# Nanobody design against an Hpt domain-containing protein

The target is an Hpt domain-containing protein from the Bacteroidota/Chlorobiota group.

Target sequence: MSNPSSIPYRLPDTLPTDPVLADLLPLFTQQWLSDLHDAHSLFVTKSDPEALYRLGHTIKGSFAQFGFTHLAPLGKDIMECSKSGDWEGAQVLLKHLEDLLGELQKRL

Starting nanobody, numbered sequentially along the chain: QVQLVESGGALVQPGGSLRLSCAASGFVLLIADLRWYRQAPGKEREWVAGMSSDTGATSYEDSVKGRFTISRDDARNTVYLQMNSLKPEDTAVYYCNVEFLREYWGQGTQVTVSS

In silico complex, binder last:
Amino acid sequence: MSNPSSIPYRLPDTLPTDPVLADLLPLFTQQWLSDLHDAHSLFVTKSDPEALYRLGHTIKGSFAQFGFTHLAPLGKDIMECSKSGDWEGAQVLLKHLEDLLGELQKRL
Amino acid sequence: QVQLVESGGALVQPGGSLRLSCAASGFVLLIADLRWYRQAPGKEREWVAGMSSDTGATSYEDSVKGRFTISRDDARNTVYLQMNSLKPEDTAVYYCNVEFLREYWGQGTQVTVSS
């Protein structure tokens, strides 16, 4: 896969300590796992590149707000996949994100 | 299941103030694009205010700029619209709108500005 970023995608060693973010983290994680399962339909149709772009943008913004600095670039890379029509690359990135969120959920 | 519940709509005098609330359940508002819309009788629904998910930047329709303020309380998972210097033309049903991967709407709360 062509990777526009050299930064590895990984969970932070420590979870957010801000009480508000910590309280929201379980719902945030559950919400993303559910939404990523729904997002797989984009790859069956491959007909809605704007939806793929919005998905990448939402990933970038939401993980940045939670301070997951090594996950926000994954959203940027999905936005680039949308621009280039690289549906297979986007699917690989989303699977990786799902795996990382599964790991995060176990820590919660 | 996602639910958005608006509250705070009331009858007020011109020049008055109201604060509308939109409480979310089953959804984390922090990560979404947040908007307020309004619909006056016989008119199309129009955008009023927004808050961007990626920067938190706020924006406003020209006729409410300087009078209305959108804000978010992450601890309460609630978005607000503070409305000051209310005018009769602000009379409308106000709707909360959030967009993450999908767009969600509340049921609306009635604001009436009349003497």

All structures and binding outcomes here come from computation, not from experiment.

## Round 1

What does F27->E/R102->Y do to the starting binder?

Result: The predicted effect is negative, and the starting design remains the parent sequence. In the parent, F27 in CDR1 rests against target Q31, and R102 in CDR3 forms a salt bridge with target D38. The variant has no reliable pose. Adding a charge at a packing site or removing the ion pair could each be responsible.

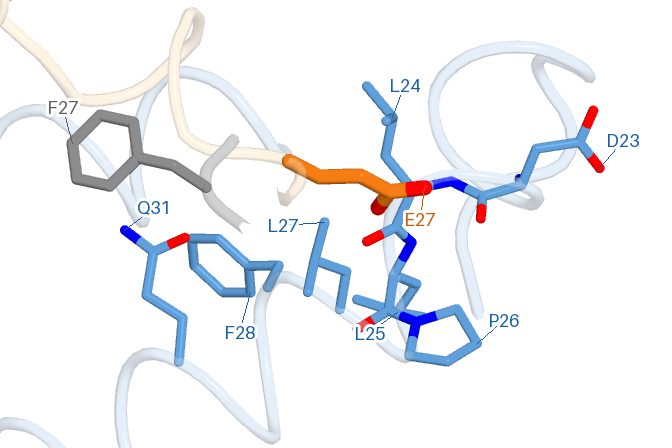
F27->E, overlaid on the parent's pose near target L24, L27, F28 and Q31, with the old side chain gray, the new one orange and target residues blue. Dashes in these pictures mark polar contacts in a single prediction; some don't hold up in repeat predictions, and the text doesn't count them.

## Round 2

How does the binder respond to I31->V in CDR1 with S53->D in CDR2?

Result: Predicted binding is stronger, and both mutations enter the parent sequence. V31 keeps the contacts of I31 with target F28 and S62 but loses F66. D53 preserves the backbone hydrogen bond to target Q65, while binder F100 slips away from target D35. These contacts do not explain the gain, and neither mutation can take sole credit.

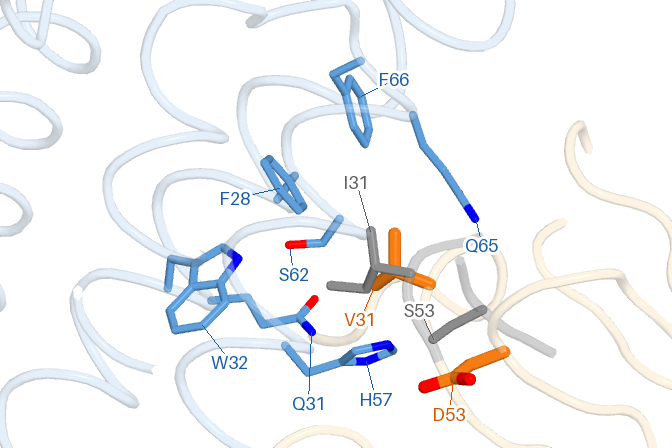
I31->V/S53->D with target F28, S62, Q65 and F66.

## Round 3

What happens with G26->L/D53->L?

Result: The pair is predicted to diminish binding sharply, so the parent stays. Binder G26 only grazes target L27, and D53 hydrogen-bonds through the backbone to target Q65. With both leucines, the binder cannot be placed with confidence. Replacing glycine may restrict CDR1, or a greasy side chain may suit the Q65 edge poorly.

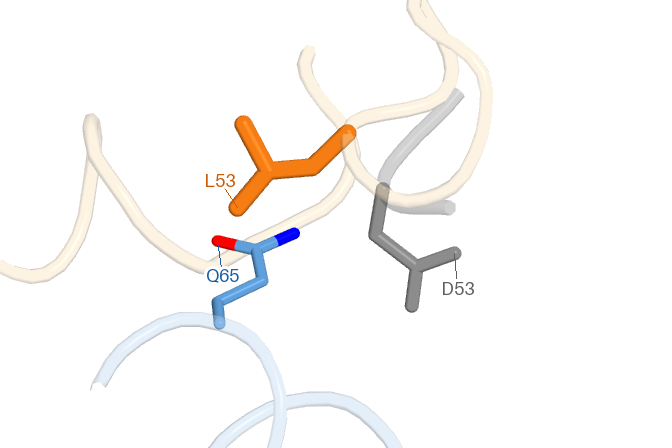
D53->L, overlaid on the parent's pose beside target Q65.

## Round 4

What comes of D53->S in CDR2 together with L101->V/R102->K in CDR3?

Result: The predicted effect is positive, and this becomes the parent sequence. The restored S53 only brushes target Q65. V101 retains target W32 and D35 but gives up the contacts of leucine with L55 and T58. K102 pairs with target D38, whereas arginine also reaches D35. Positive charge still faces an acidic patch, but the reduced contacts leave the improvement unexplained.

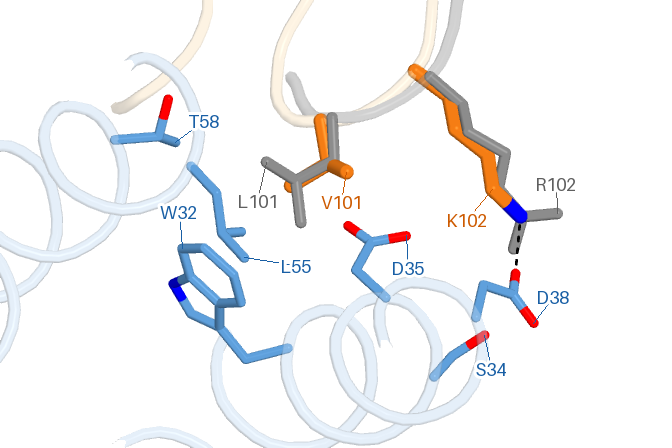
L101->V/R102->K with target W32, D35, D38, L55 and T58.

## Round 5

How does V31->I/K102->R, a return to two starting residues, compare?

Result: Predicted binding is weaker, so V31 and K102 stay. In this parent's model, V31 touches target F28, S62 and F66, and isoleucine meets the same residues. R102 bridges to target D35 as well as D38. The contacts give no clear reason for the decline, but they show that an added salt bridge does not guarantee a better design.

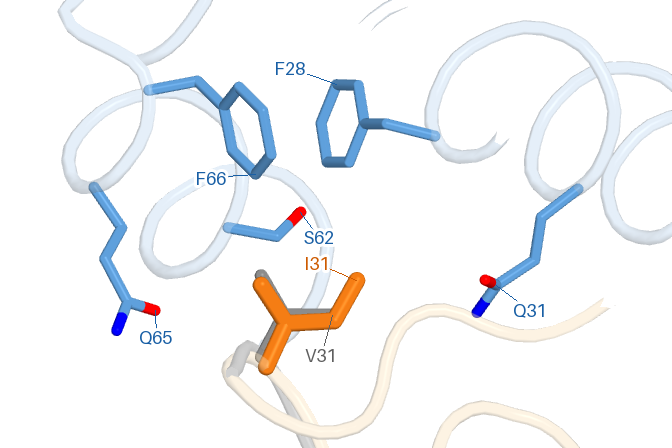
V31->I with target F28, S62 and F66.

## Round 6

What does V31->W do by itself?

Result: The predicted effect is strongly negative, and the parent is kept. Binder V31 sits against target F28, S62 and F66, while the tryptophan variant finds no dependable pose. This single mutation suggests that the site, although lined with aromatic rings, has too little room for an indole.

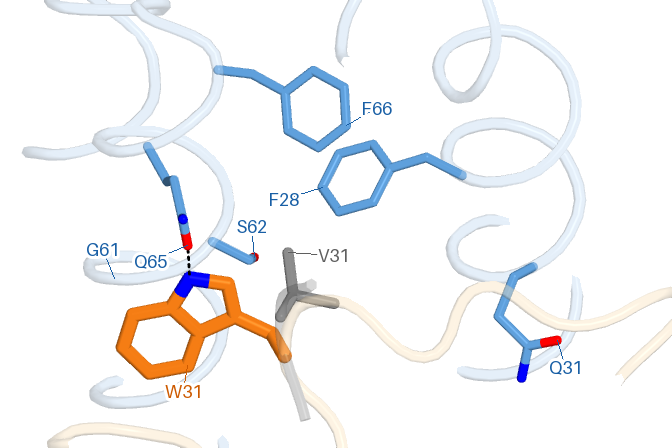
V31->W with target F28, S62 and F66.

## Round 7

How does the binder fare with G26->R/F27->W/V101->L?

Result: Predicted binding is much weaker, and none of the mutations is retained. In the parent, G26 lies at the fringe of target L27, F27 contacts target Q31, and V101 meets target W32 and D35. The variant's placement is uncertain. Leucine at 101 is compatible with a pose in earlier designs, which casts more suspicion on the added bulk in CDR1.

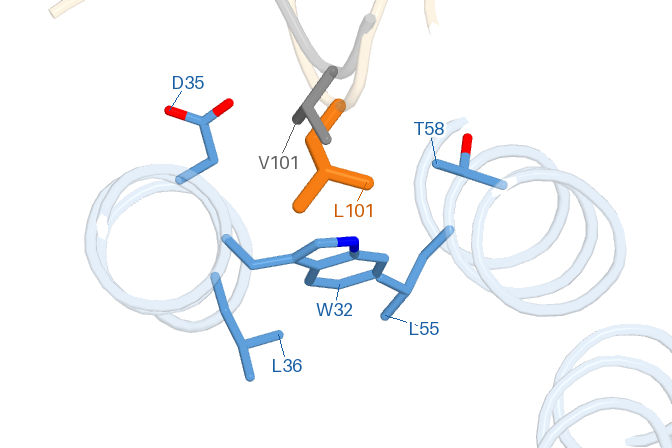
V101->L with target W32, D35, L55 and T58.

## Round 8

What follows from V28->Y/V101->Y?

Result: These mutations are predicted to diminish binding greatly, leaving the parent unchanged. Binder V28 nestles against target L24, L27 and F28 and makes a backbone hydrogen bond to Q31. V101 lies against target W32 and D35. No trustworthy pose emerges with the tyrosines, perhaps because a large ring with a polar tip crowds one or both sites.

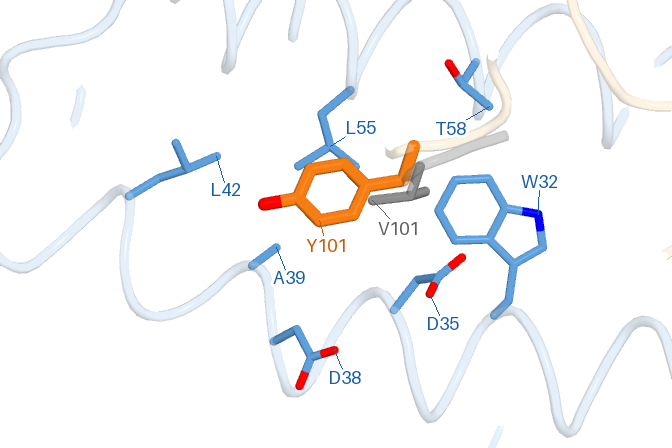
V101->Y with target W32, D35, D38 and L55.

## Round 9

What is the effect of F27->L/V31->F in CDR1?

Result: Predicted binding is far weaker, so the parent stands. Binder L27 keeps the contact with target Q31. F31 touches target F28, S62 and F66, as valine does, and adds Q65, but neighboring binder L30 loses target F66. The ring at 31 may be displacing its neighbor, which would fit the tryptophan result, though this round alone cannot separate the mutations.

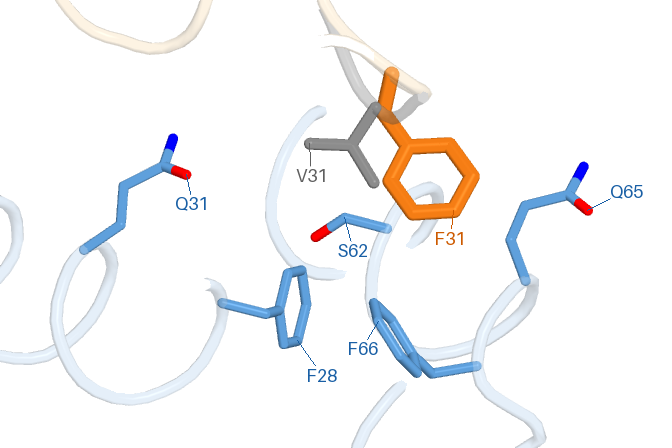
V31->F with target F28, S62, Q65 and F66.

## Round 10

What happens when F27->S/F100->L replaces two binder phenylalanines?

Result: The predicted effect is heavily negative, and both phenylalanines stay. F27 contacts target Q31, while F100 spans target Q31, W32, T58 and S62. The variant lacks a convincing pose. Leucine may fill the site less well than a flat ring, and serine offers little packing surface, so either could contribute.

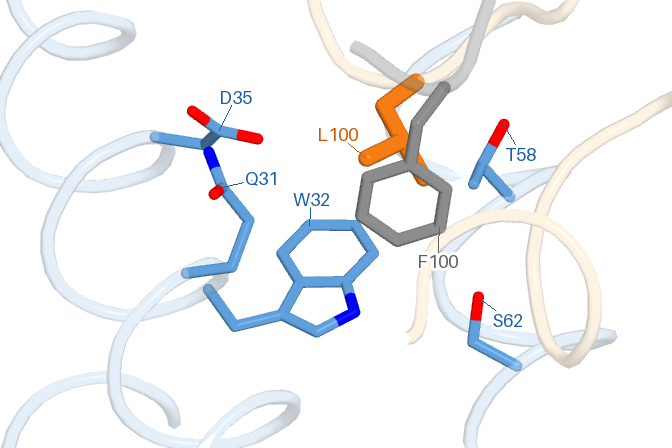
F100->L with target Q31, W32, T58 and S62.

## Round 11

How does L30->I/V101->F/Y104->G change the design?

Result: The combination is predicted to diminish binding and is not carried forward. Binder I30 keeps the contacts of leucine with target L24 and F66 and adds a backbone hydrogen bond to Q65. F101 retains target D35 but trades W32 for A39 and L55. G104 loses the faint touch of tyrosine on target D35. Leaving W32 might be costly, but the cause is not isolated.

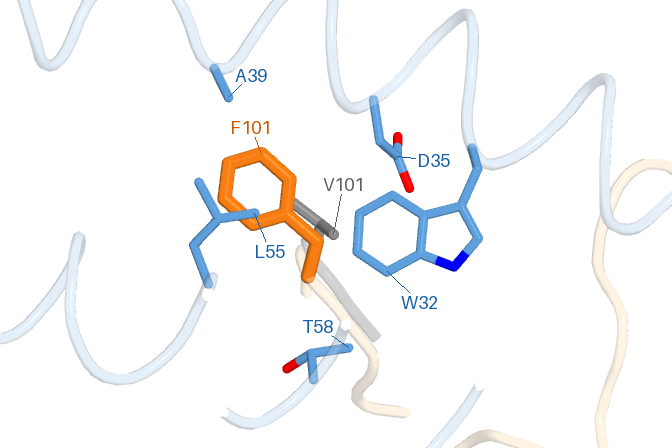
V101->F with target W32, D35, A39 and L55.

## Round 12

What does F27->V/L30->G do to the CDR1 side of the interface?

Result: Predicted binding is about the same, and the parent is retained. Binder V27 still rests on target Q31. G30 gives up the packing of leucine against target L24 and F66 but makes a backbone hydrogen bond to Q65. Neither the ring at 27 nor the side chain at 30 appears essential, although opposing effects could be canceling.

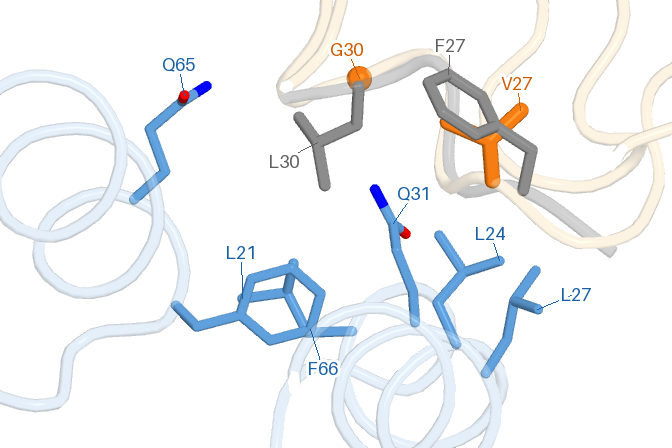
F27->V/L30->G with target L24, Q31, Q65 and F66.

## Round 13

How does CDR3 respond to F100->H/V101->R/K102->Y?

Result: The predicted effect is roughly neutral, so the parent stays. H100 keeps ring packing against target W32, T58 and S62 and hydrogen-bonds to Q31 and S62. R101 contacts target D35 and L55 but not W32. Y102 only skims target D35 and D38, losing the salt bridge of lysine. The new hydrogen bonds, or the positive charge now at 101, may offset these losses.

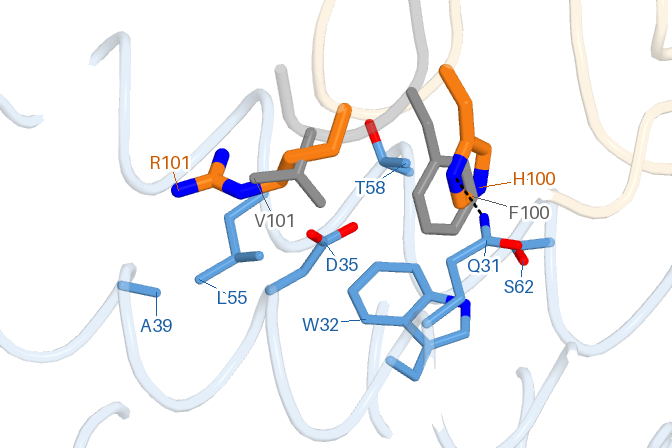
F100->H/V101->R with target Q31, W32, D35, L55, T58 and S62.

## Round 14

What comes of F27->S/S53->I/V101->I, one mutation in each CDR?

Result: Predicted binding is much weaker, and the parent is unchanged. The parent's F27 meets target Q31, S53 lies lightly against target Q65, and V101 meets target W32 and D35. The variant has no well-defined pose. Serine at 27 and a branched hydrophobe at 53 both echo earlier setbacks, but neither is tested alone.

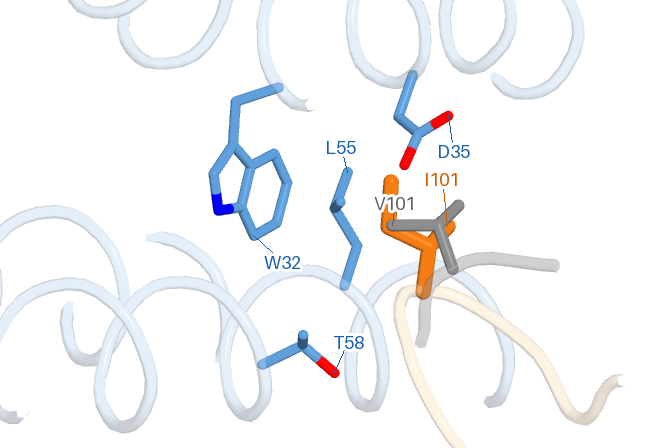
V101->I with target W32, D35, L55 and T58.

## Round 15

What does F27->L do by itself?

Result: It is predicted to boost binding and joins the parent sequence. Binder L27 rests on target Q31, as phenylalanine does. Elsewhere, K102 gains a salt bridge to target D35, and V28 loses its backbone hydrogen bond to Q31. The smaller side chain may let the binder settle differently. This result also points to V31->F as the likely liability in round 9.

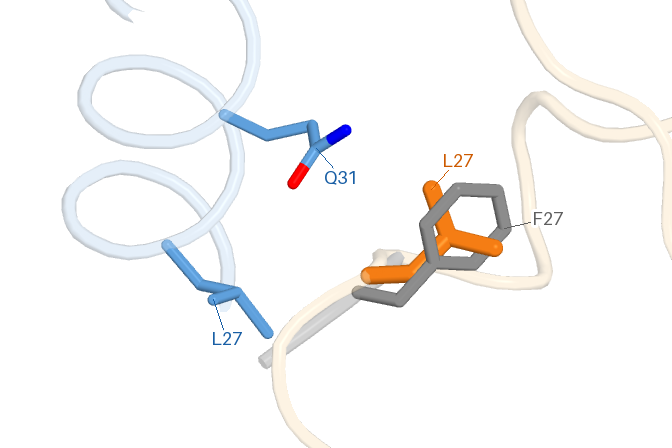
F27->L with target L27 and Q31.

## Round 16

How does the binder fare with L30->E/F100->G?

Result: The predicted effect is severely negative, so the parent holds. Here L30 makes a backbone hydrogen bond to target Q65, and F100 covers target Q31, W32, T58 and S62. No credible pose is found for the variant. Glycine removes the whole ring, while glutamate brings charge near a hydrophobic patch, and either could disrupt the fit.

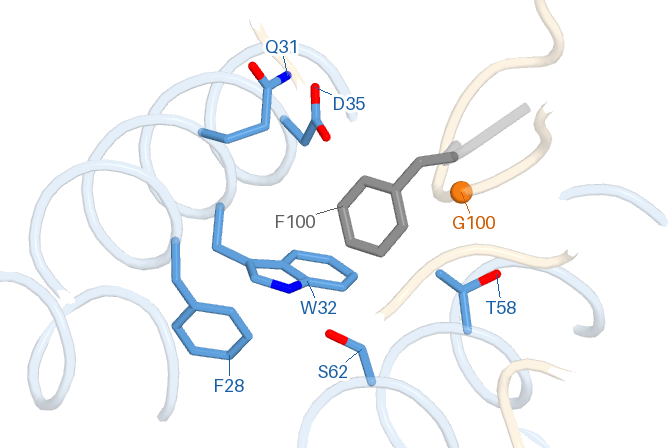
F100->G with target Q31, W32, T58 and S62.

## Round 17

What is the effect of L27->E in the binder's CDR1?

Result: Predicted binding is far weaker, and leucine stays. The packing of binder L27 against target Q31 gives way to an uncertain pose. Glutamate may be poorly accommodated beside the target's nonpolar L24, L27 and F28. Its effect alone suggests that it also contributes to the decline in round 1.

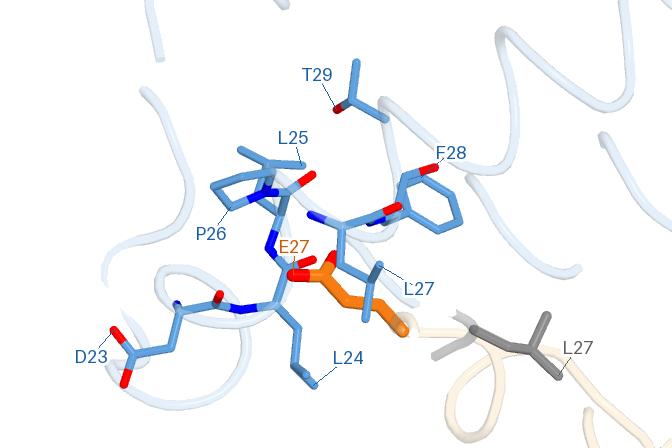
L27->E, overlaid on the parent's pose near target D23, L24, L27 and F28.

## The best design

The round 15 design is best overall, with a confidently modelled interface and far stronger predicted binding than the start. It carries F27->L/I31->V/L101->V/R102->K, with position 53 back at serine.

Final sequence: QVQLVESGGALVQPGGSLRLSCAASGLVLLVADLRWYRQAPGKEREWVAGMSSDTGATSYEDSVKGRFTISRDDARNTVYLQMNSLKPEDTAVYYCNVEFVKEYWGQGTQVTVSS

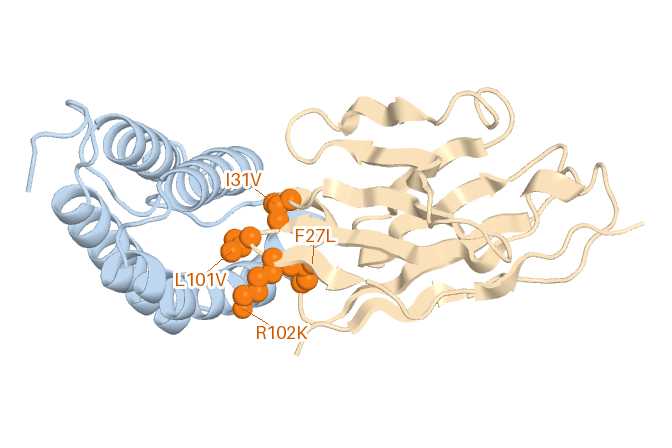
The whole final complex, with the target pale blue, the binder pale orange and side chains that differ from the start as orange spheres.

## What this target wants

On the target's helical face, the predictions favor compact nonpolar side chains in CDR1. Binder L27 rests on target Q31, V28 covers target L24, L27, F28 and F66, and V31 fits against target F28, S62, Q65 and F66. Binder positions 30 and 53 make backbone hydrogen bonds to target Q65, and their side chains seem to allow some variation.

In CDR3, the models favor a ring at 100 against target Q31, W32, T58 and S62: phenylalanine, or possibly histidine. The best design places V101 against target W32 and D35, and K102 between the target's acidic D35 and D38. Arginine at 101 with tyrosine at 102 is tolerated alongside H100.

The clearest predicted liabilities are glutamate at binder position 27 and large aromatics at 31. Evidence from combined mutations also cautions against bulk at 26 or 28, serine at 27, branched hydrophobes at 53, aromatics at 101 and losing the ring at 100.